Side-chain changes in a minibinder against a Pseudomonas AsnC family regulator

The target is an AsnC family transcriptional regulator from Pseudomonas, possibly a single domain of it: MRKLERRGVIRGYGAIIDQHKVAPGVSLLVLAALSNQSGRAAQKAFEATLHNCPEVHECQLISGHFDYSLRLHCRDMEHYRLLSERWMNDDTLHIDKLVAHPVLAEVKTMAR

The starting design is a minibinder of 72 residues: SPEERARAERLREVLRQRSAAFAGQMLLFAELEAYRAIRSGLDEPDHLRSIGILYEVAKEVYRELLAREARQ

Predicted complex (target, then binder):
């Protein structure tokens, strides 16, 4: 099994995987509102968890009806579904609402 | 409504620029958001309309792009 994988098949398969790894995937703008605003401890827990999440490329505390704006990058919607479901089911995050907006096109990026 | 038709047309034009795979992801997203909005009771009418437009347009464009890609 492992020896067959190290022949030319594995090289070709690896090249295909590398192309898929750089495939665009799906980027999302996600807005999160925390429940009850139980204070800075809840916010710190949310922020710490999101800091360690590789899918989260940006996380800002914002004004208005939502507390956080997130920029996510996922392989596909199933990846987003599982990730967001994990967040929603994590009581330590205190998420009341999670509203997502897939990015349909990049009009301008932050790279100046 | 005229506003909904205009929204659908703009979305259709944008999605036609993408792959069938991407349009399929938008269809899956619309299904996920509709399910979550209904279950949570966080179903504002304008939000539900927006999800519905995305669902219908993404489904249409997905089928269109799949057929086109299959001929290539």
């Amino acid at each position: 099994m492992r020896k067959l994988e190290r022949r030319g098949v594995i090289r070709g398969y690896g090249a295909i995987i590398d192309q898929h790894k750089v495939a665009p995937g799906v980027s999302l703008l996600v807005l999160a509102a925390l429940s009850n605003q139980s204070g800075r401890a809840a916010q710190k827990a949310f922020e710490a968890t999101l800091h360690n999440c590789p899918e989260v490329h940006e996380c800002q505390l914002i004004s208005g009806h939502f507390d956080y704006s997130l920029r996510l990058h996922c392989r596909d919607m199933e990846h987003y579904r599982l990730l967001s479901e994990r967040w929603m089911n994590d009581d330590t995050l205190h998420i009341d609402k999670l509203v997502a907006h897939p990015v349909l096109a990049e009009v301008k990026t932050m790279a100046r | 409504s005229p506003e909904e038709r205009a929204r659908a047309e703009r979305l259709r034009e944008v999605l036609r620029q993408r792959s069938a795979a991407f349009a399929g992801q938008m269809l899956l997203f619309a299904e996920l958001e509709a399910y979550r909005a209904i279950r949570s009771g966080l179903d504002e009418p304008d939000h539900l309309r927006s999800i519905g437009i995305l669902y219908e347009v993404a489904k249409e464009v997905y089928r269109e792009l799949l057929a086109r890609e299959a001929r290539q």

All structures and binding outcomes here are computer predictions, and none has been measured.

Candidate 1 makes two mutations in the starting design, Gln25Val and Leu42Met. Gln25, in the binder's second helix, rests against target Val26, Asp76 and Met77 and hydrogen bonds to the Met77 backbone. Leu42, in a binder loop, lies against target Lys97. Suppose both mutations are present. Is this a poorer binder?

Result: Yes, a far poorer one is predicted, and the starting design remains the best design so far. The candidate has no reliably modelled position on the target, so its contacts are unknown. Valine's side chain cannot hydrogen bond, which may explain the loss, but the two mutations are not tested apart.

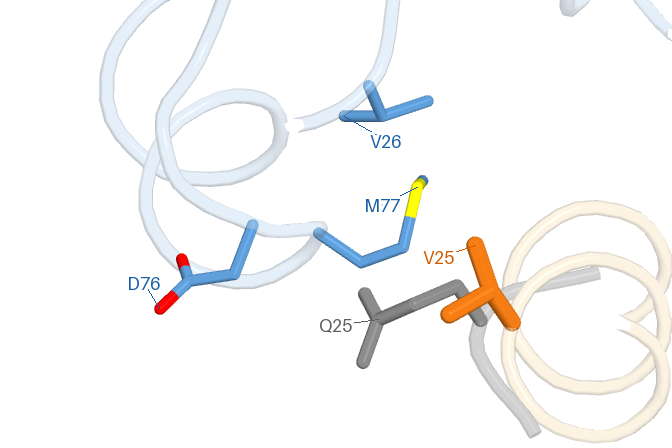
Gln25Val beside target Val26, Asp76 and Met77, with the old side chain in gray, the new one in orange and target residues in blue. The close-ups each come from a single predicted structure, whose polar contacts are dashed; the text counts only contacts that most of the models share.

Candidate 2 carries Val14Ile in the binder's first helix, where the valine only grazes target Leu104. What is the expected effect on binding?

Result: It is expected to have essentially no effect. Isoleucine grazes Leu104 just as valine does, so the extra carbon apparently buries little additional surface.

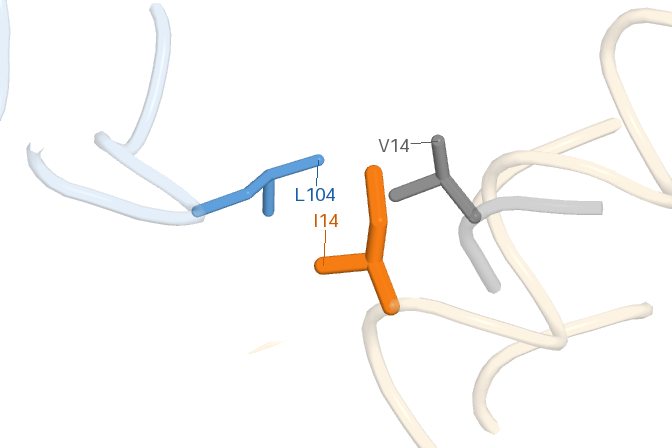
Val14Ile beside target Leu104.

Candidate 3 combines Gln25Ile with Leu42Gln. It replaces the glutamine that bonds to the backbone of target Met77 and the leucine that meets target Lys97. Would the pair tighten or loosen the grip on the target?

Result: Loosen it greatly, by prediction, leaving no trustworthy bound arrangement. Like valine, isoleucine is nonpolar and branches close to the backbone, making it an unlikely stand-in for a long side chain with an amide tip. The mutation at binder position 42 may also contribute.

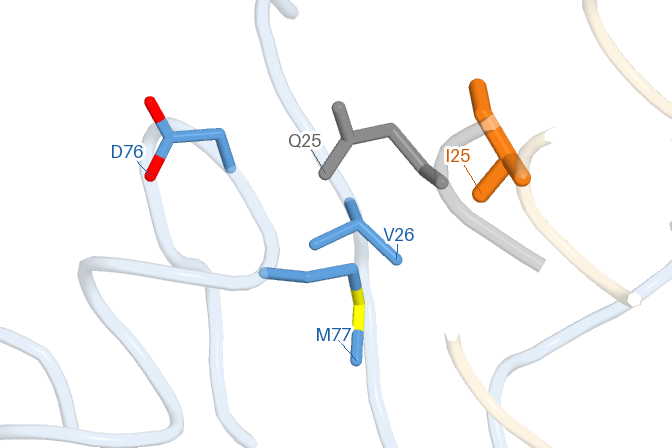
Gln25Ile beside target Val26, Asp76 and Met77.

Candidate 4 carries Met26Tyr in the binder's second helix. The methionine sits against target Pro102 and Leu104, two nonpolar side chains. Would this mutation disrupt binding?

Result: Yes, predicted binding is weaker, and the candidate cannot be placed on the target with confidence. Methionine can bend to follow a surface, whereas tyrosine brings a broad, rigid ring and a hydroxyl group that may not fit here.

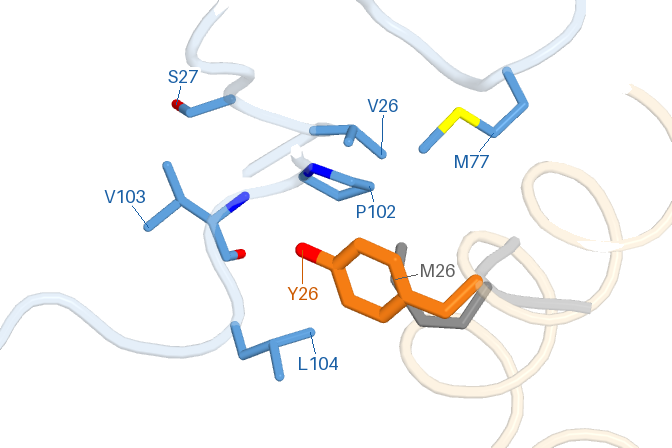
Met26Tyr among target residues including Val26, Met77, Pro102 and Leu104.

Candidate 5 pairs Gly24Ala with Met26Leu, both in the second helix. Binder Gly24 has no lasting contact with the target, while Met26 meets target Pro102 and Leu104. Which label fits the pair: beneficial, detrimental or neutral?

Result: Neutral, as computed. Leucine keeps the contacts with Pro102 and Leu104, and alanine finds no steady partner. Elsewhere, binder Leu42 loses its contact with target Lys97 at no evident net cost. Taken with the tyrosine candidate, this suggests that position 26 suits a medium-sized, nonaromatic hydrophobic residue.

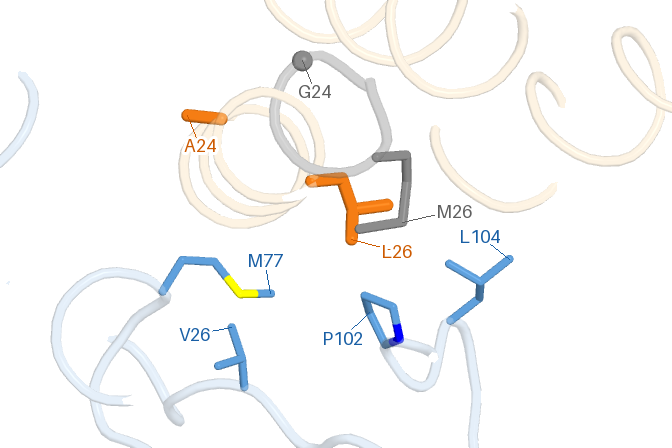
Met26Leu and Gly24Ala with target Val26, Met77, Pro102 and Leu104.

Candidate 6 carries Gln25Arg alone, replacing the residue that nestles against target Val26, Asp76 and Met77 and bonds to the backbone there. Suppose arginine is present. Does the design become a poorer binder?

Result: Yes, a much poorer one in the prediction, with no dependable bound structure. This single mutation shows that position 25 matters in its own right. Arginine can donate hydrogen bonds and might seem a natural partner for Asp76, but the site probably needs the size and geometry of glutamine's neutral amide.

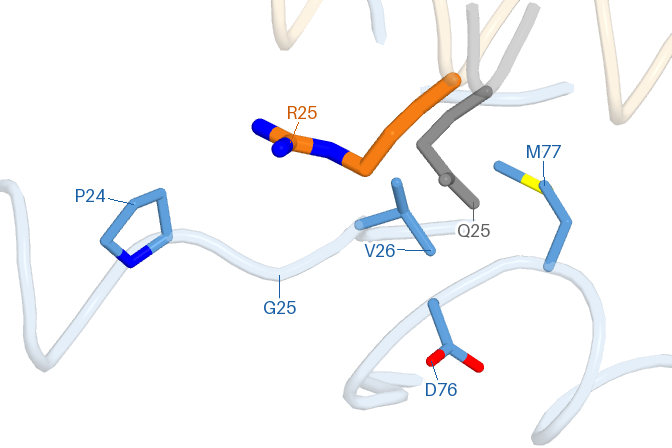
Gln25Arg with target Pro24, Gly25, Val26, Asp76 and Met77.

Candidate 7 carries Leu15Ile in the binder's first helix, where the leucine just brushes target Leu104. Would it tighten or loosen the grip?

Result: Neither, likely, since predicted binding is about the same. Isoleucine makes no consistent contact with the target, which suggests that the leucine's light touch contributes little.

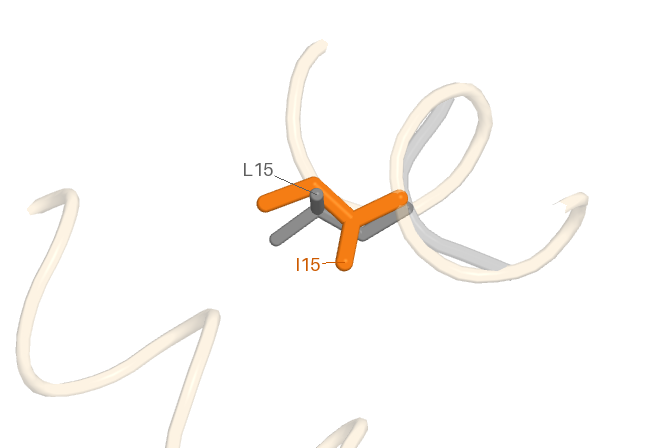
Leu15Ile on the binder, with no target residue near enough to be drawn.

Candidate 8 carries Arg18Thr in the loop between the binder's first two helices. The arginine hydrogen bonds to the backbone of target Leu104. Would the mutation disrupt binding?

Result: No, modelled binding looks undisturbed, although threonine loses the bond and gains no regular contact in return. A hydrogen bond seen in a structure need not be worth much, and water may satisfy this backbone group about as well as arginine does.

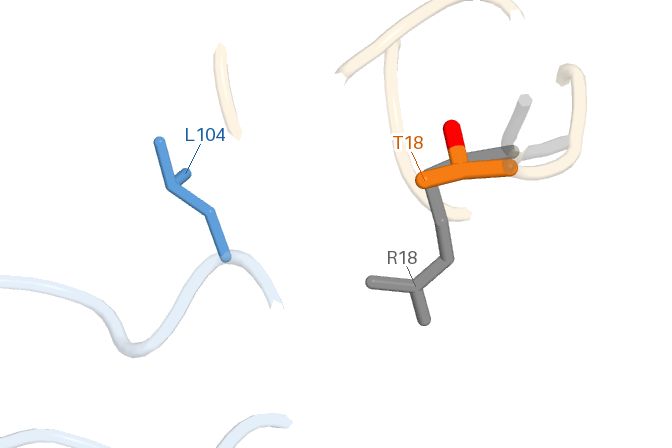
Arg18Thr beside target Leu104.

Candidate 9 combines Phe22Tyr and Gln25Tyr in the second helix. Binder Phe22 leans on target Leu104, and Gln25 occupies the site formed by target Val26, Asp76 and Met77. Would these mutations disrupt binding?

Result: Yes, binding is predicted to be severely disrupted, and no clear docking emerges. Tyrosine at position 25 is probably too bulky and rigid to put its hydroxyl where the amide sits. Phe22Tyr is not tried alone, so its share of the loss is unknown.

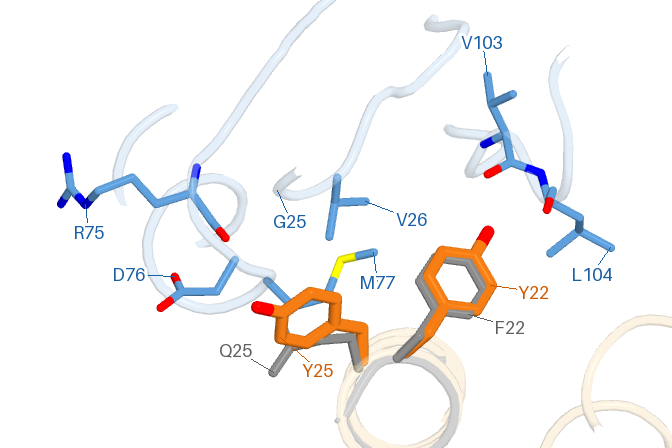
Gln25Tyr and Phe22Tyr among target residues including Val26, Asp76, Met77 and Leu104.

Candidate 10 carries Val14Leu, at the first-helix position that lightly touches target Leu104. Choose one label: is it beneficial, detrimental or neutral?

Result: Neutral for predicted binding. Leucine reaches target Ala105 as well as Leu104, but both contacts are glancing. Valine, isoleucine and leucine seem interchangeable here, presumably because the position lies at the rim of the interface.

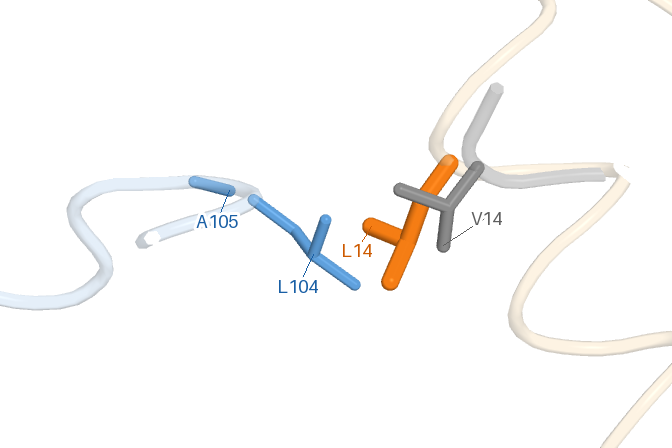
Val14Leu beside target Leu104 and Ala105.

Candidate 11 pairs Gln25His with Leu32Asp. Binder Gln25 supplies the bond to the target's Met77 backbone, and Leu32, two turns along the same helix, presses against Tyr80 and Arg81 in a target helix. Suppose both are replaced. Is the binder poorer for it?

Result: Yes, it is computed to be far poorer, and its placement on the target is uncertain. Histidine may fail to reproduce glutamine's bonding geometry. Aspartate could in principle pair with Arg81, but it gives up hydrophobic surface and is costly to strip of water. Either mutation or both could be responsible.

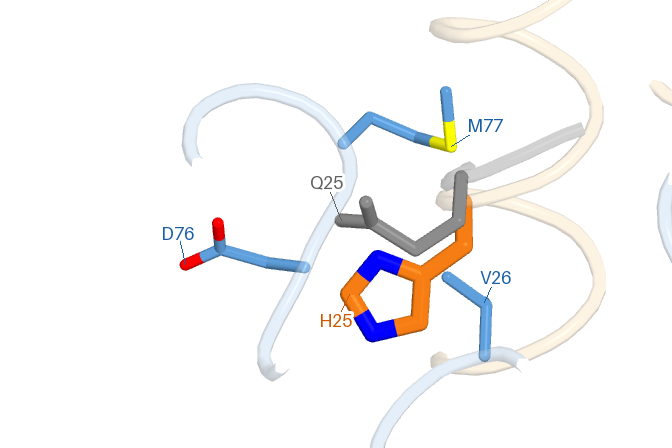
Gln25His beside target Val26, Asp76 and Met77.

Candidate 12 carries Arg18Trp, replacing the binder's loop arginine that bonds to the backbone of target Leu104. In short, what effect on binding is expected?

Result: No appreciable effect is expected. Trp18 also hydrogen bonds to that backbone and additionally lies against Leu104, yet the added contact brings no gain. With arginine, threonine and tryptophan faring alike, this position appears to carry little of the interaction.

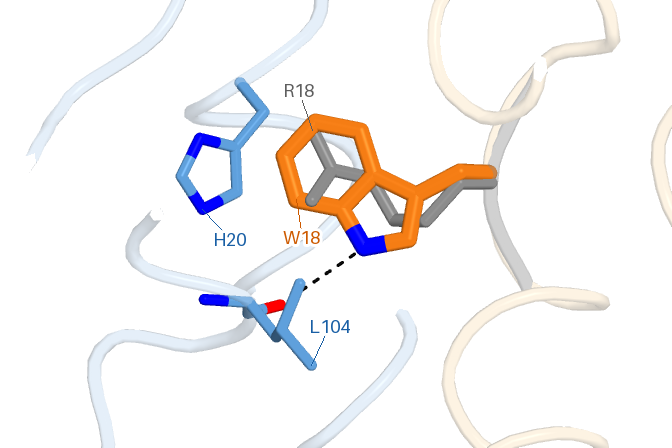
Arg18Trp with target His20 and Leu104.

Candidate 13 carries Phe29Asp in the binder's second helix. The phenylalanine contacts the target's Leu28, Met77, Ala100 and Pro102. Would aspartate tighten or loosen the grip?

Result: Loosen it, according to the prediction, which offers no convincing bound structure. All of those target side chains are nonpolar, so the likely problem is a negative charge placed where nothing can compensate for it.

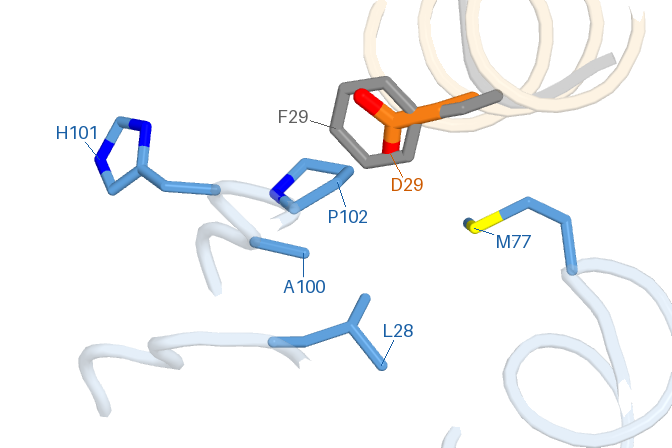
Phe29Asp with target Leu28, Met77, Ala100, His101 and Pro102.

Candidate 14 combines Gln25Val and Glu33Val in the second helix. Binder Gln25 contacts target Val26, Asp76 and Met77, while Glu33 only skims Ala100 in a target strand. Would the pair disrupt binding?

Result: Yes, predicted binding falls sharply, and the new contacts cannot be assigned reliably. The effect of Glu33Val cannot be separated out. However, each candidate lacking Gln25 fares far worse whatever accompanies the change, which points to that glutamine's loss as the common cause.

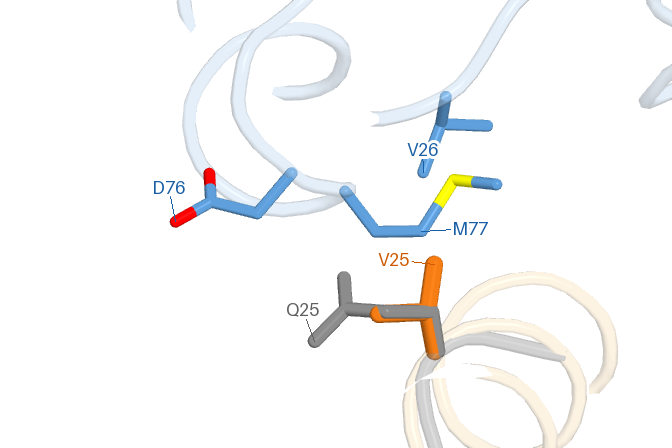
Gln25Val with target Val26, Asp76 and Met77.

Candidate 15 carries Ser40Gln near the end of the binder's second helix, where the serine has no regular contact with the target. Which label applies: beneficial, detrimental or neutral?

Result: Beneficial, with a large predicted gain, and this replaces the starting design as the best design so far. Gln40 lies along target Lys97 and hydrogen bonds to the backbone of target Leu98. The binder also shifts on the target, and its Glu33 gains a hydrogen bond to the backbone of target Ala100. Glutamine probably spans a gap that serine is too short to cross, letting the helix fasten along this strand.

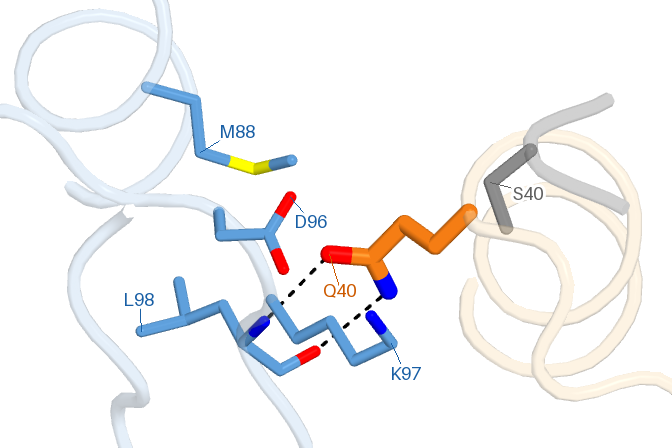
Ser40Gln with target Met88, Asp96, Lys97 and Leu98.

Candidate 16 adds Phe29Ala to the design carrying Gln40, in which binder Phe29 touches target Met77, Ala100 and Pro102. Suppose alanine takes its place. Does this make a poorer binder?

Result: No, a better one is predicted, and it becomes the best design so far. Ala29 keeps only the contact with Met77, so the contacts alone do not explain the gain. Alanine favors helices, and its small size may let the shifted binder settle more comfortably. The earlier loss with aspartate may therefore reflect its charge more than the missing ring, although that candidate lacks Gln40.

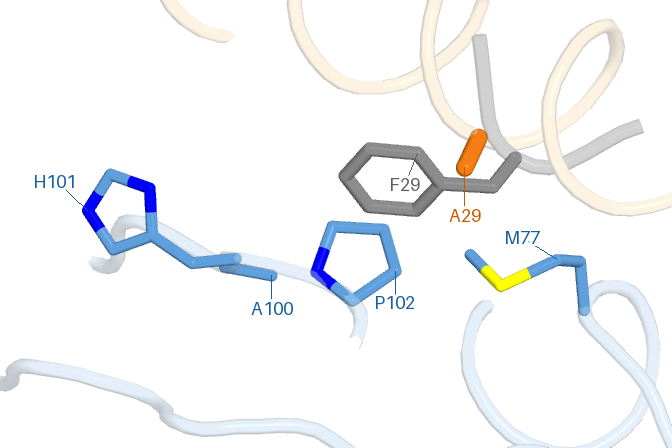
Phe29Ala with target Met77, Ala100, His101 and Pro102.

Candidate 17 keeps Gln40 and Ala29 and adds Leu11Ile and Tyr35Arg. Leu11, in the binder's first helix, makes faint contact with target Leu104, and Tyr35, in the second, has no steady partner on the target. What is the expected effect on binding?

Result: The pair is expected to enhance binding, and both mutations are kept. Ile11 sits more fully against Leu104, while Arg35 makes no lasting target contact. Closer hydrophobic packing is a plausible reason, but arginine could act indirectly through charge or helix stability, so neither mutation can take the credit alone.

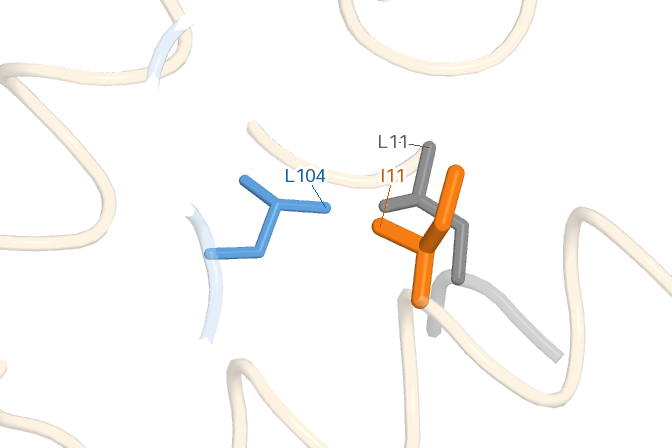
Leu11Ile beside target Leu104.

Candidate 17 is the best design overall. It carries Leu11Ile, Phe29Ala, Tyr35Arg and Ser40Gln, has a confidently modelled interface, and is predicted to bind far better than the starting design.

Its sequence is: SPEERARAERIREVLRQRSAAFAGQMLLAAELEARRAIRQGLDEPDHLRSIGILYEVAKEVYRELLAREARQ

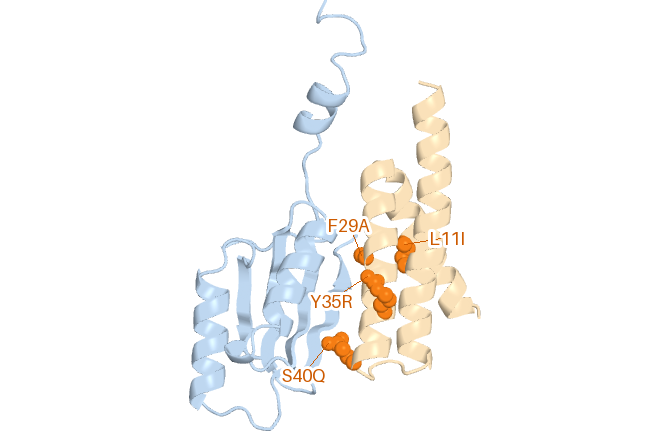
The whole final complex, with the target in pale blue, the binder in pale orange and the side chains that differ from the start as orange spheres.

The predictions favor a binder whose second helix hydrogen bonds to the target's backbone at well-separated points. The strongest evidence is for glutamine at position 25, reaching target Met77, and at position 40, reaching target Leu98. Between them, binder Glu33 bonds to target Ala100. In the final model, binder Arg36 and Arg39 also form salt bridges with target Glu85, though neither is tested by mutation.

Around these bonds, the predictions favor modestly sized nonpolar side chains: methionine or leucine at binder position 26, against target Pro102 and Leu104, and, with Gln40 present, alanine at 29, which meets target Met77 and Pro102 in the final model. Binder Leu28 and Leu32 cover the target's Met77, Tyr80 and Arg81, and Ile11, favored together with Arg35, meets target Leu104. Binder positions 14, 15 and 18 tolerate the substitutions tried without gaining from them. The changes the predictions argue against are tyrosine at 26, aspartate at 29 and, above all, replacing Gln25.